The target in this study was a DUF5611 domain-containing protein from a Methanomassiliicoccales archaeon, and the sequence used may represent just one domain of it. The site lay where exposed strands met neighbouring helices and loops, offering backbone for hydrogen bonds beside a nonpolar patch.

The target sequence was: MMEYDIKRGHFKNIESDGLKDMLTEFFGGYQEDGDTLIANYGAMIEMRVKVLSKSSLVVETKTDTNVSDDVAMDTIRKFNKFLESATGLNSKQRRDRLSKKAKEGKL

The starting binder was a 124-residue nanobody: QVQLQESGGGLVQAGGSLRLSCTVSGRISILSTMGWFRQAAGKGREFVAAMNWAEEIPYHTDSVKGRFTISKDSAKNTMYLQMNSLKPEDTAVYYCAHDGRLTIVTKEEDYDNWGQGTQVTVSS

Computed backbone of the complex, before any changes:
Amino acid sequence: MMEYDIKRGHFKNIESDGLKDMLTEFFGGYQEDGDTLIANYGAMIEMRVKVLSKSSLVVETKTDTNVSDDVAMDTIRKFNKFLESATGLNSKQRRDRLSKKAKEGKL
Amino acid sequence: QVQLQESGGGLVQAGGSLRLSCTVSGRISILSTMGWFRQAAGKGREFVAAMNWAEEIPYHTDSVKGRFTISKDSAKNTMYLQMNSLKPEDTAVYYCAHDGRLTIVTKEEDYDNWGQGTQVTVSS
């Protein structure tokens, strides 16, 4: 499971029904399992997402790797766009923060 | 189904270096996460390092941070573990592992596919 930072001031966009609305917009819907929301799209057969705190989003995924390159790329693109919308951080910003945490052993 | 084969293990003096390879039959999908685990005699498998294949973000457990480096060569369908400053406590069978994920995972049960392992022995 991966913990993503939420950009300062961006939590307001996912609080209440905001995250659910984003899952509907990006993936066509969601299911609930307690405080965890579940979605699927393309080759991502399951994504589990949970707000850990006002500054942190926890995400776990499972993929079907036996798909065409087009499906794989579309899946990654949708996943990254969802994360940008939910966190307020683009792919480069999220990668840079994760790389810093990985160097520090904090994942 | 992905099949994995480790190589590059052996006997090395403390302070030495080894590079392990994990060669994959077929193509590794960008939807994958690859990992290294190790198992010392009489112990369970413990996490060493992982990377997601698409973005090459490395993650290393604390005990190897700064000494071991995970990397890849996509053209050769190969993942590597460069091990420097080896210590006797690094003695173990090293396994590579694969799973279909977009995120880094660190638990043995998170990975569906495993190699057969390569022995690394570090003498004092």

All the structures and binding effects were model predictions, so experiments might tell a different story. Residues were numbered sequentially along each chain, with no antibody scheme, and mutations always refer to the binder. A script chose them, and each candidate was built on and compared with the current lead.

We begin in CDR2 with Pro58Thr, at a proline that only grazed the target's Ala102. This candidate was superior by the score and became the current lead. Threonine made the same faint contact, while the binder's Leu102 gained packing against the target's Ile76. Releasing the proline's backbone constraint may have let the loops settle differently, but the local contacts offered no explanation.

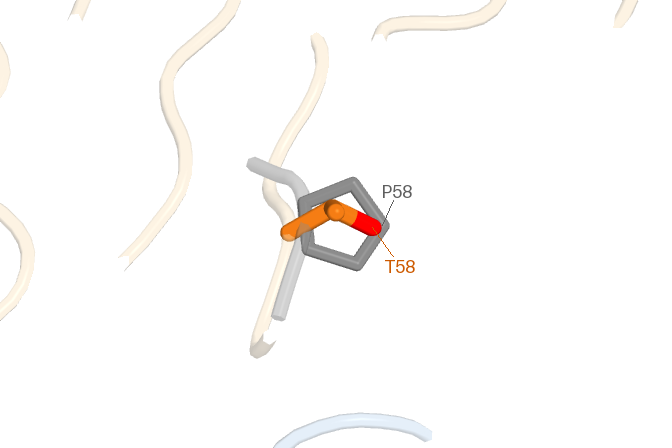
Pro58Thr is shown with the old side chain in gray and the new one in orange; target residues, blue in these close-ups, are too distant to appear here. Throughout, dashed lines are the polar contacts of just the one model drawn; a bond that most other predictions lack is treated as absent in the text.

In CDR3, Ile104Leu changed a side chain that rested against the target's Met2. Predicted affinity held steady, and the current lead stayed. Leucine kept that contact, and the binder's Thr103 added a backbone hydrogen bond to the target's Thr61. Met2 seemed indifferent to where the aliphatic chain branched.

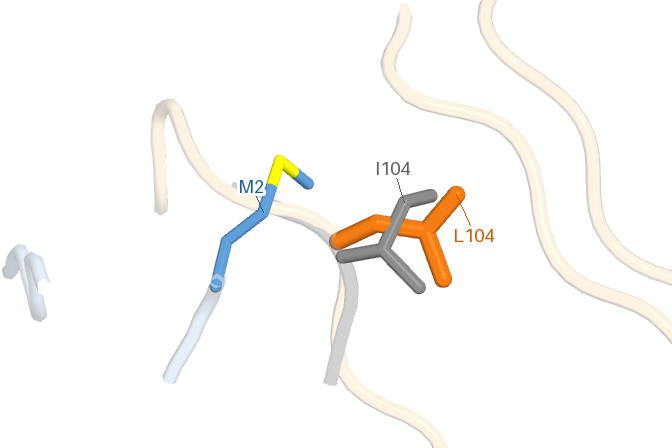
Ile104Leu is shown beside the target's Met2.

The next candidate combined Leu31Arg, Leu102Phe and Ile104Val. The two leucines had hydrogen-bonded through their backbones to the target's Thr63 and Thr61, respectively, and both packed against its Thr63 and Ile76. Leu31 also reached the target's Thr65, Ala72 and Thr75, Leu102 its Thr61 and Phe79, and Ile104 its Met2. The combination was predicted to destabilize the complex severely and was discarded. No reliable binding arrangement emerged. A charge and a bulky ring may have been hard to fit into the nonpolar patch, though no single mutation could be blamed.

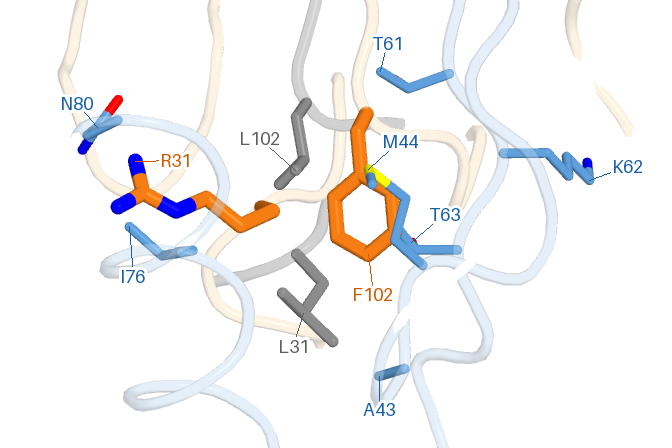
Leu31Arg and Leu102Phe are overlaid on the earlier design's pose, among target residues including Thr61, Thr63 and Ile76.

Ser29Tyr enlarged a CDR1 residue that sat against the target's Thr65. Predicted affinity fell, so the serine stayed. Tyrosine hydrogen-bonded to the target's Asp69, and new packing appeared elsewhere, against its Ala43 and Ile76. But position 29 lost its contact with Thr65, suggesting that the close fit of a small residue was worth more than these additions.

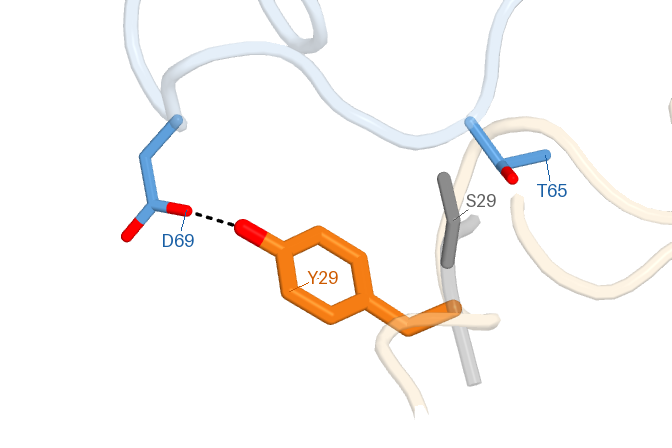
Ser29Tyr is shown with the target's Thr65 and Asp69.

Ser29Arg replaced the same serine, beside the target's Thr65, with a long, positively charged side chain. It was predicted to weaken binding sharply and was dropped. Arginine found no lasting partner, even with the target's Asp69 nearby. Both larger residues had given up Thr65, so this position probably favored a compact side chain.

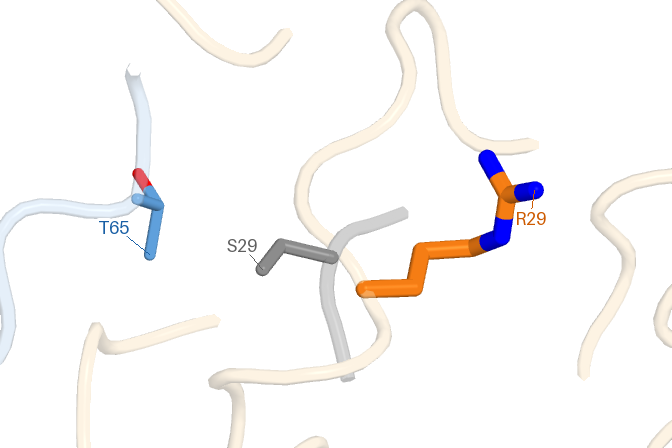
Ser29Arg is shown near the target's Thr65.

Back in CDR2, Tyr59Ser removed a ring that lay against the target's Ala102 and Leu107. The candidate was about level by the score, leaving the current lead in place. Serine made no persistent target contact, which implied that the ring's packing at this edge of the site contributed little.

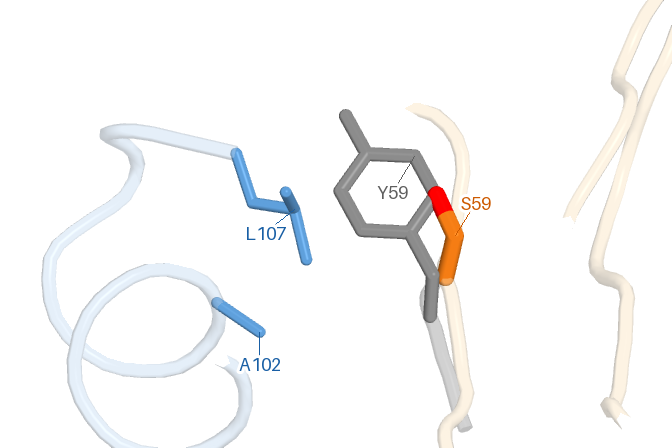
Tyr59Ser is shown with the target's Ala102 and Leu107.

Glu55Gly removed a CDR2 side chain that hydrogen-bonded to the target's Asn80. This was predicted to diminish binding, and it was set aside. Glycine merely brushed the target's Arg95, while the binder's Leu31 and Leu102 lost their packing on the target's Thr75 and Ile76, respectively. The cost might have come from a looser loop or from losing a negative charge near Arg95.

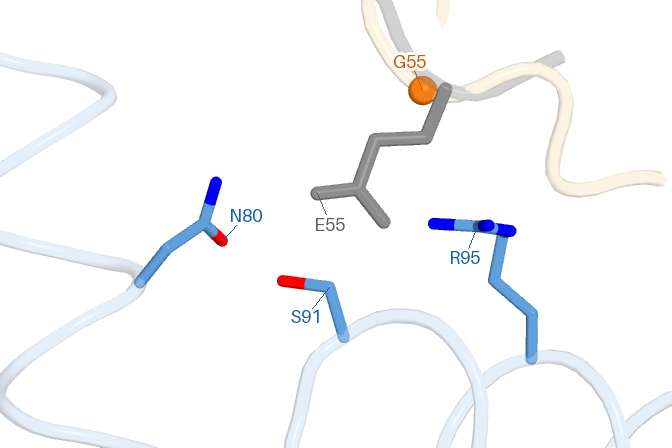
Glu55Gly is shown with the target's Asn80, Ser91 and Arg95.

Glu55Asp instead shortened the glutamate that reached the target's Asn80. Predicted binding was essentially unchanged, and the glutamate was retained. Aspartate also lost the hydrogen bond and made only glancing contact with the target's Arg95. That bond therefore looked dispensable, and aspartate's charge or more restrained backbone probably separated it from glycine.

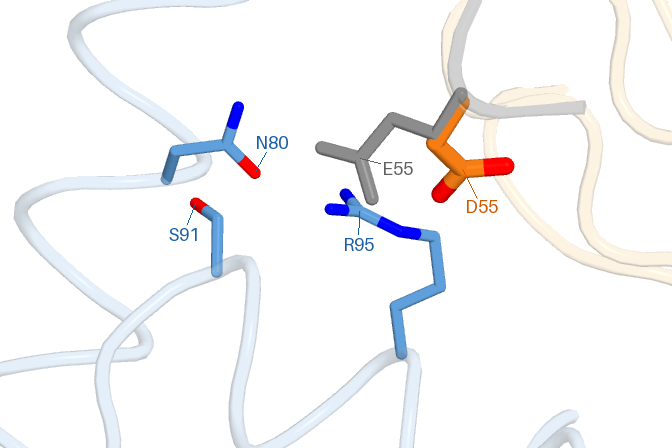
Glu55Asp is shown among the target's Asn80, Ser91 and Arg95.

Leu31Val trimmed the CDR1 leucine that bonded through its backbone to the target's Thr63 and packed on its Thr63, Thr65, Ala72, Thr75 and Ile76. The predicted stability of the complex hardly moved, so the current lead stood. Valine kept the bond and most of the packing, trading the target's Thr75 for Ala43, although the binder's Leu102 lost touch with Ile76. A smaller aliphatic residue apparently covered this patch adequately.

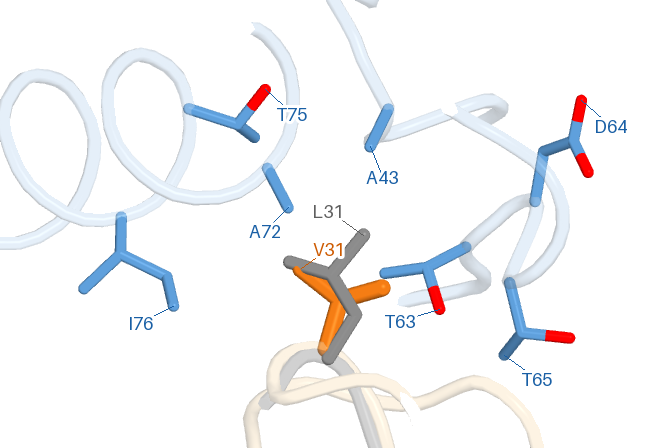
Leu31Val is shown with target residues including Ala43, Thr63, Ala72, Thr75 and Ile76.

Thr103Ile altered a CDR3 residue that packed on the target's Met2 and, in the starting design, had hydrogen-bonded to its Thr61. Predicted affinity fell steeply, and the mutation was rejected. The binder could no longer be placed with confidence. Isoleucine is branched like threonine but larger and without a hydroxyl, so crowding or the loss of a polar group beside the target's strand were plausible causes.

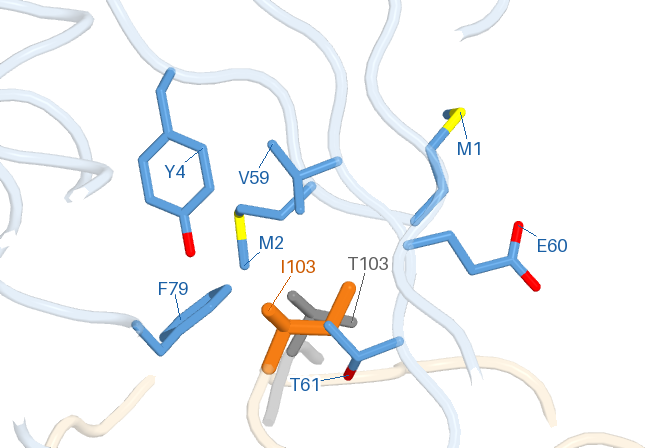
Thr103Ile is shown with target residues including Met2, Tyr4, Val59, Thr61 and Phe79.

Arg101Ser changed a CDR3 arginine that hydrogen-bonded to the target's Thr61 backbone and, through its own backbone, to Thr63, with its charge close to the target's Lys62. The mutation was predicted to strengthen binding, and this candidate became the current lead. Serine preserved those bonds and added another to Thr61. The binder's Thr103 gained a backbone bond to Thr61 and packing on the target's Val59, and the binder's Ile57 reached Met2, though its Gly100 and Lys65 each gave up some contact. Relieving the repulsion from Lys62 probably helped, as did a small hydroxyl side chain suited to bonding close to the strand.

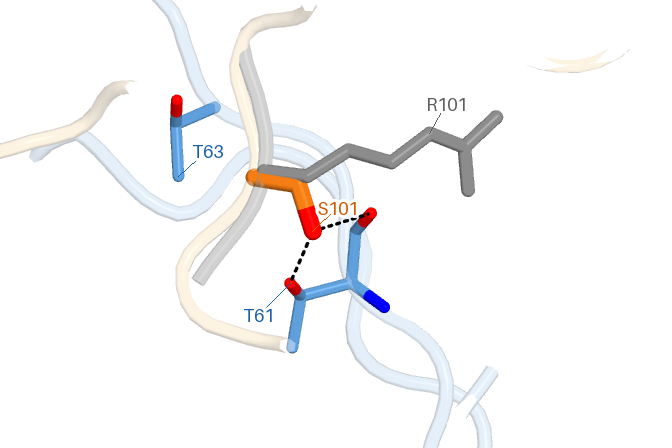
Arg101Ser is shown with the target's Thr61 and Thr63.

Ser32Tyr placed a ring in CDR1 where serine had only skimmed the target's Thr65. The candidate was far inferior by the score and went no further. Tyrosine made no steady contact of its own. The binder's Ser29 moved from the target's Thr65 to Asp69 and the binder's Arg27 bonded to the target's Val67 backbone, while the binder's Ile30 lost the target's Ala72 and Met73. The ring seemed to have displaced CDR1 from its seat on the helix.

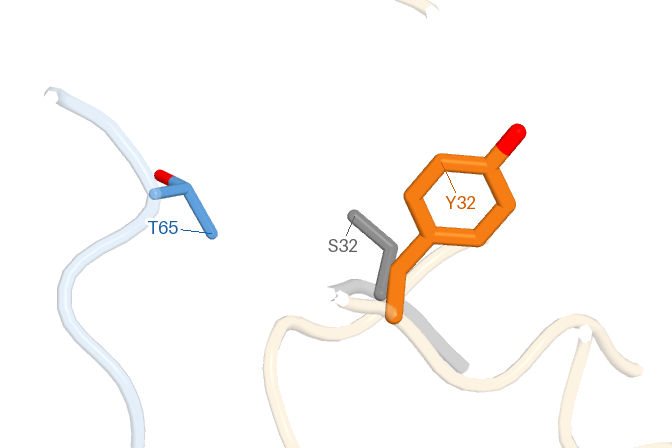
Ser32Tyr is shown near the target's Thr65.

Gly100Arg added a side chain at a CDR3 position that paired backbone to backbone with the target's Thr63. It was predicted to destabilize the complex, so glycine remained. Arginine kept the pairing and packed on the target's Thr65, and the binder gained contacts with the target's Ala43 and Met44. However, the binder's Leu31 lost the target's Thr75, and its Ile57 lost Met2 and Leu98. The added bulk may have shifted the binder, or the charge may have been unwelcome near the target's Lys62.

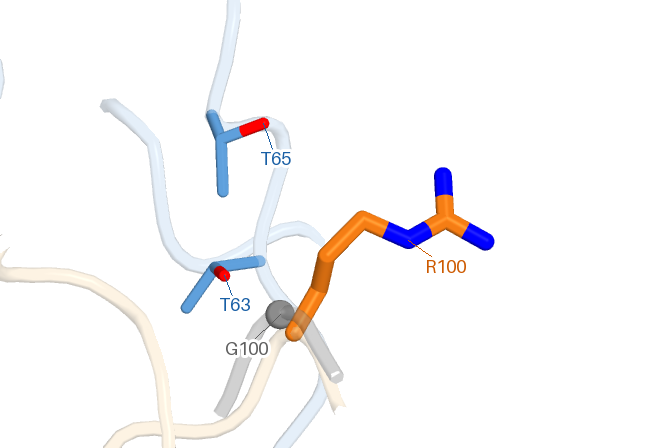
Gly100Arg is shown with the target's Thr63 and Thr65.

Another candidate brought together Asp99Val, Val105Ile and Asp110Glu, all in CDR3. Asp99 had formed a salt bridge with the target's Lys62, Val105 had just grazed its Met1, and Asp110 had sat near the like charge of its Glu60. Together they were predicted to boost binding, and all three entered the current lead. Val99 had no stable target contact, Ile105 lightly touched the target's Met1 and Thr61, and Glu110 remained near Glu60. Even the salt bridge from the binder's Asp112 to Lys62 disappeared. These contacts did not explain the gain, nor could any one mutation be credited, but the bridges to Lys62 appeared expendable.

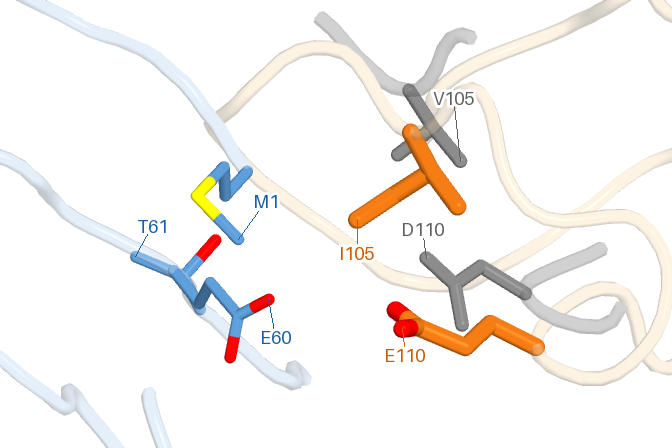
Asp110Glu and Val105Ile are shown with the target's Met1, Glu60 and Thr61.

Ile104Leu was tried again in this new background, where the isoleucine packed on the target's Met2 and shared a backbone hydrogen bond with its Met1. Predicted affinity neither rose nor fell appreciably, and isoleucine stayed. Leucine preserved both interactions, and the binder's Tyr59 regained contact with the target's Leu107. The two isomers again looked interchangeable.

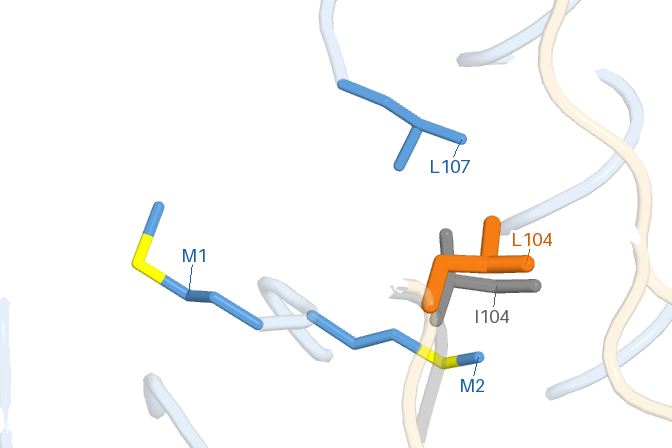
Ile104Leu is shown with the target's Met1, Met2 and Leu107.

Ile57Phe enlarged a CDR2 residue that leaned on the target's Arg95 and Leu98. The score could scarcely separate this candidate from the current lead, which was kept. Phenylalanine held both contacts and also reached the target's Met2. There seemed to be room for a ring here, but little reward for it.

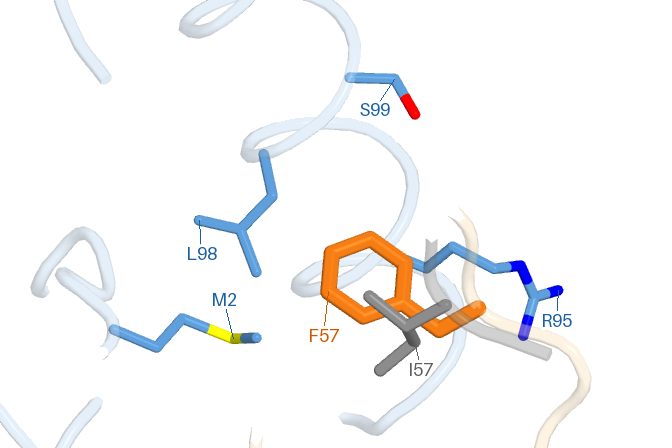
Ile57Phe is shown with the target's Met2, Arg95, Leu98 and Ser99.

Ile104Tyr put an aromatic residue at the position that bonded to the target's Met1 backbone and packed on its Met2. Binding was predicted to weaken, and the mutation was not kept. Tyrosine maintained both interactions, and the binder's Tyr59 and Lys65 gained contacts with the target's Leu107, so the contacts left the decline unexplained. A large, polar-tipped ring may have suited this spot less well than isoleucine or leucine.

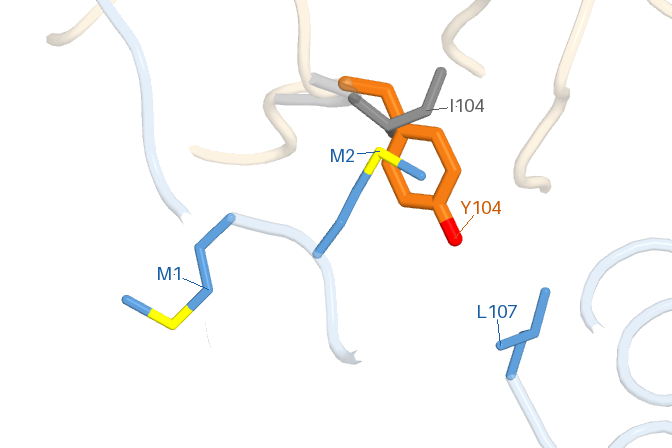
Ile104Tyr is shown alongside the target's Met1, Met2 and Leu107.

The best design overall carried Pro58Thr, Asp99Val, Arg101Ser, Val105Ile and Asp110Glu. It was far superior to the starting nanobody by the score, and its interface was predicted with confidence.

Its sequence was: QVQLQESGGGLVQAGGSLRLSCTVSGRISILSTMGWFRQAAGKGREFVAAMNWAEEITYHTDSVKGRFTISKDSAKNTMYLQMNSLKPEDTAVYYCAHVGSLTIITKEEEYDNWGQGTQVTVSS

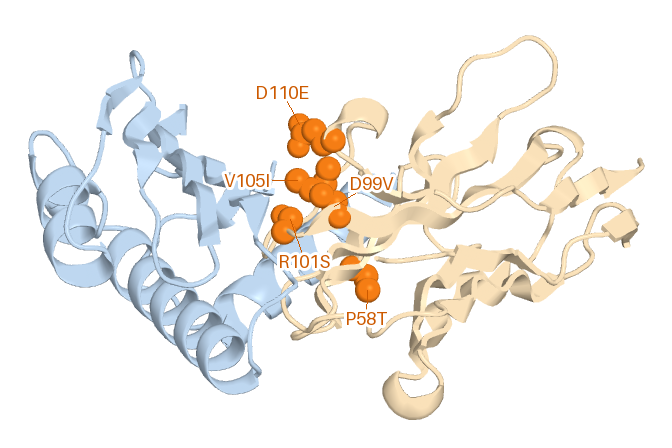
The final complex is shown with the target in pale blue, the binder in pale orange and the side chains that differ from the start as orange spheres.

So what did this target want? The predictions favored a CDR3 that lay along the target's Thr61 to Thr63 strand, with glycine at binder position 100, a small hydroxyl residue at 101, threonine at 103, and isoleucine or leucine at 104 against the target's Met2. They also favored aliphatic cover for the patch around the target's Ala72, Ile76 and Phe79, supplied by the binder's Ile30, Leu102 and either leucine or valine at 31. Around that core, binder positions 29 and 32 did best small, and 55 did best acidic near the target's Arg95. The binder's Arg27 retained its salt bridge to the target's Asp69, although its value was never tested, while positions 57 and 59 tolerated the changes tried.

The predictions argued against bulky residues at binder positions 29, 32 and 100, arginine at 101 beside the target's Lys62, glycine at 55, isoleucine at 103 and tyrosine at 104. Extra contacts at the rim counted for little in these models, and the better designs kept a close, uncrowded fit along the strand and the helix beside it.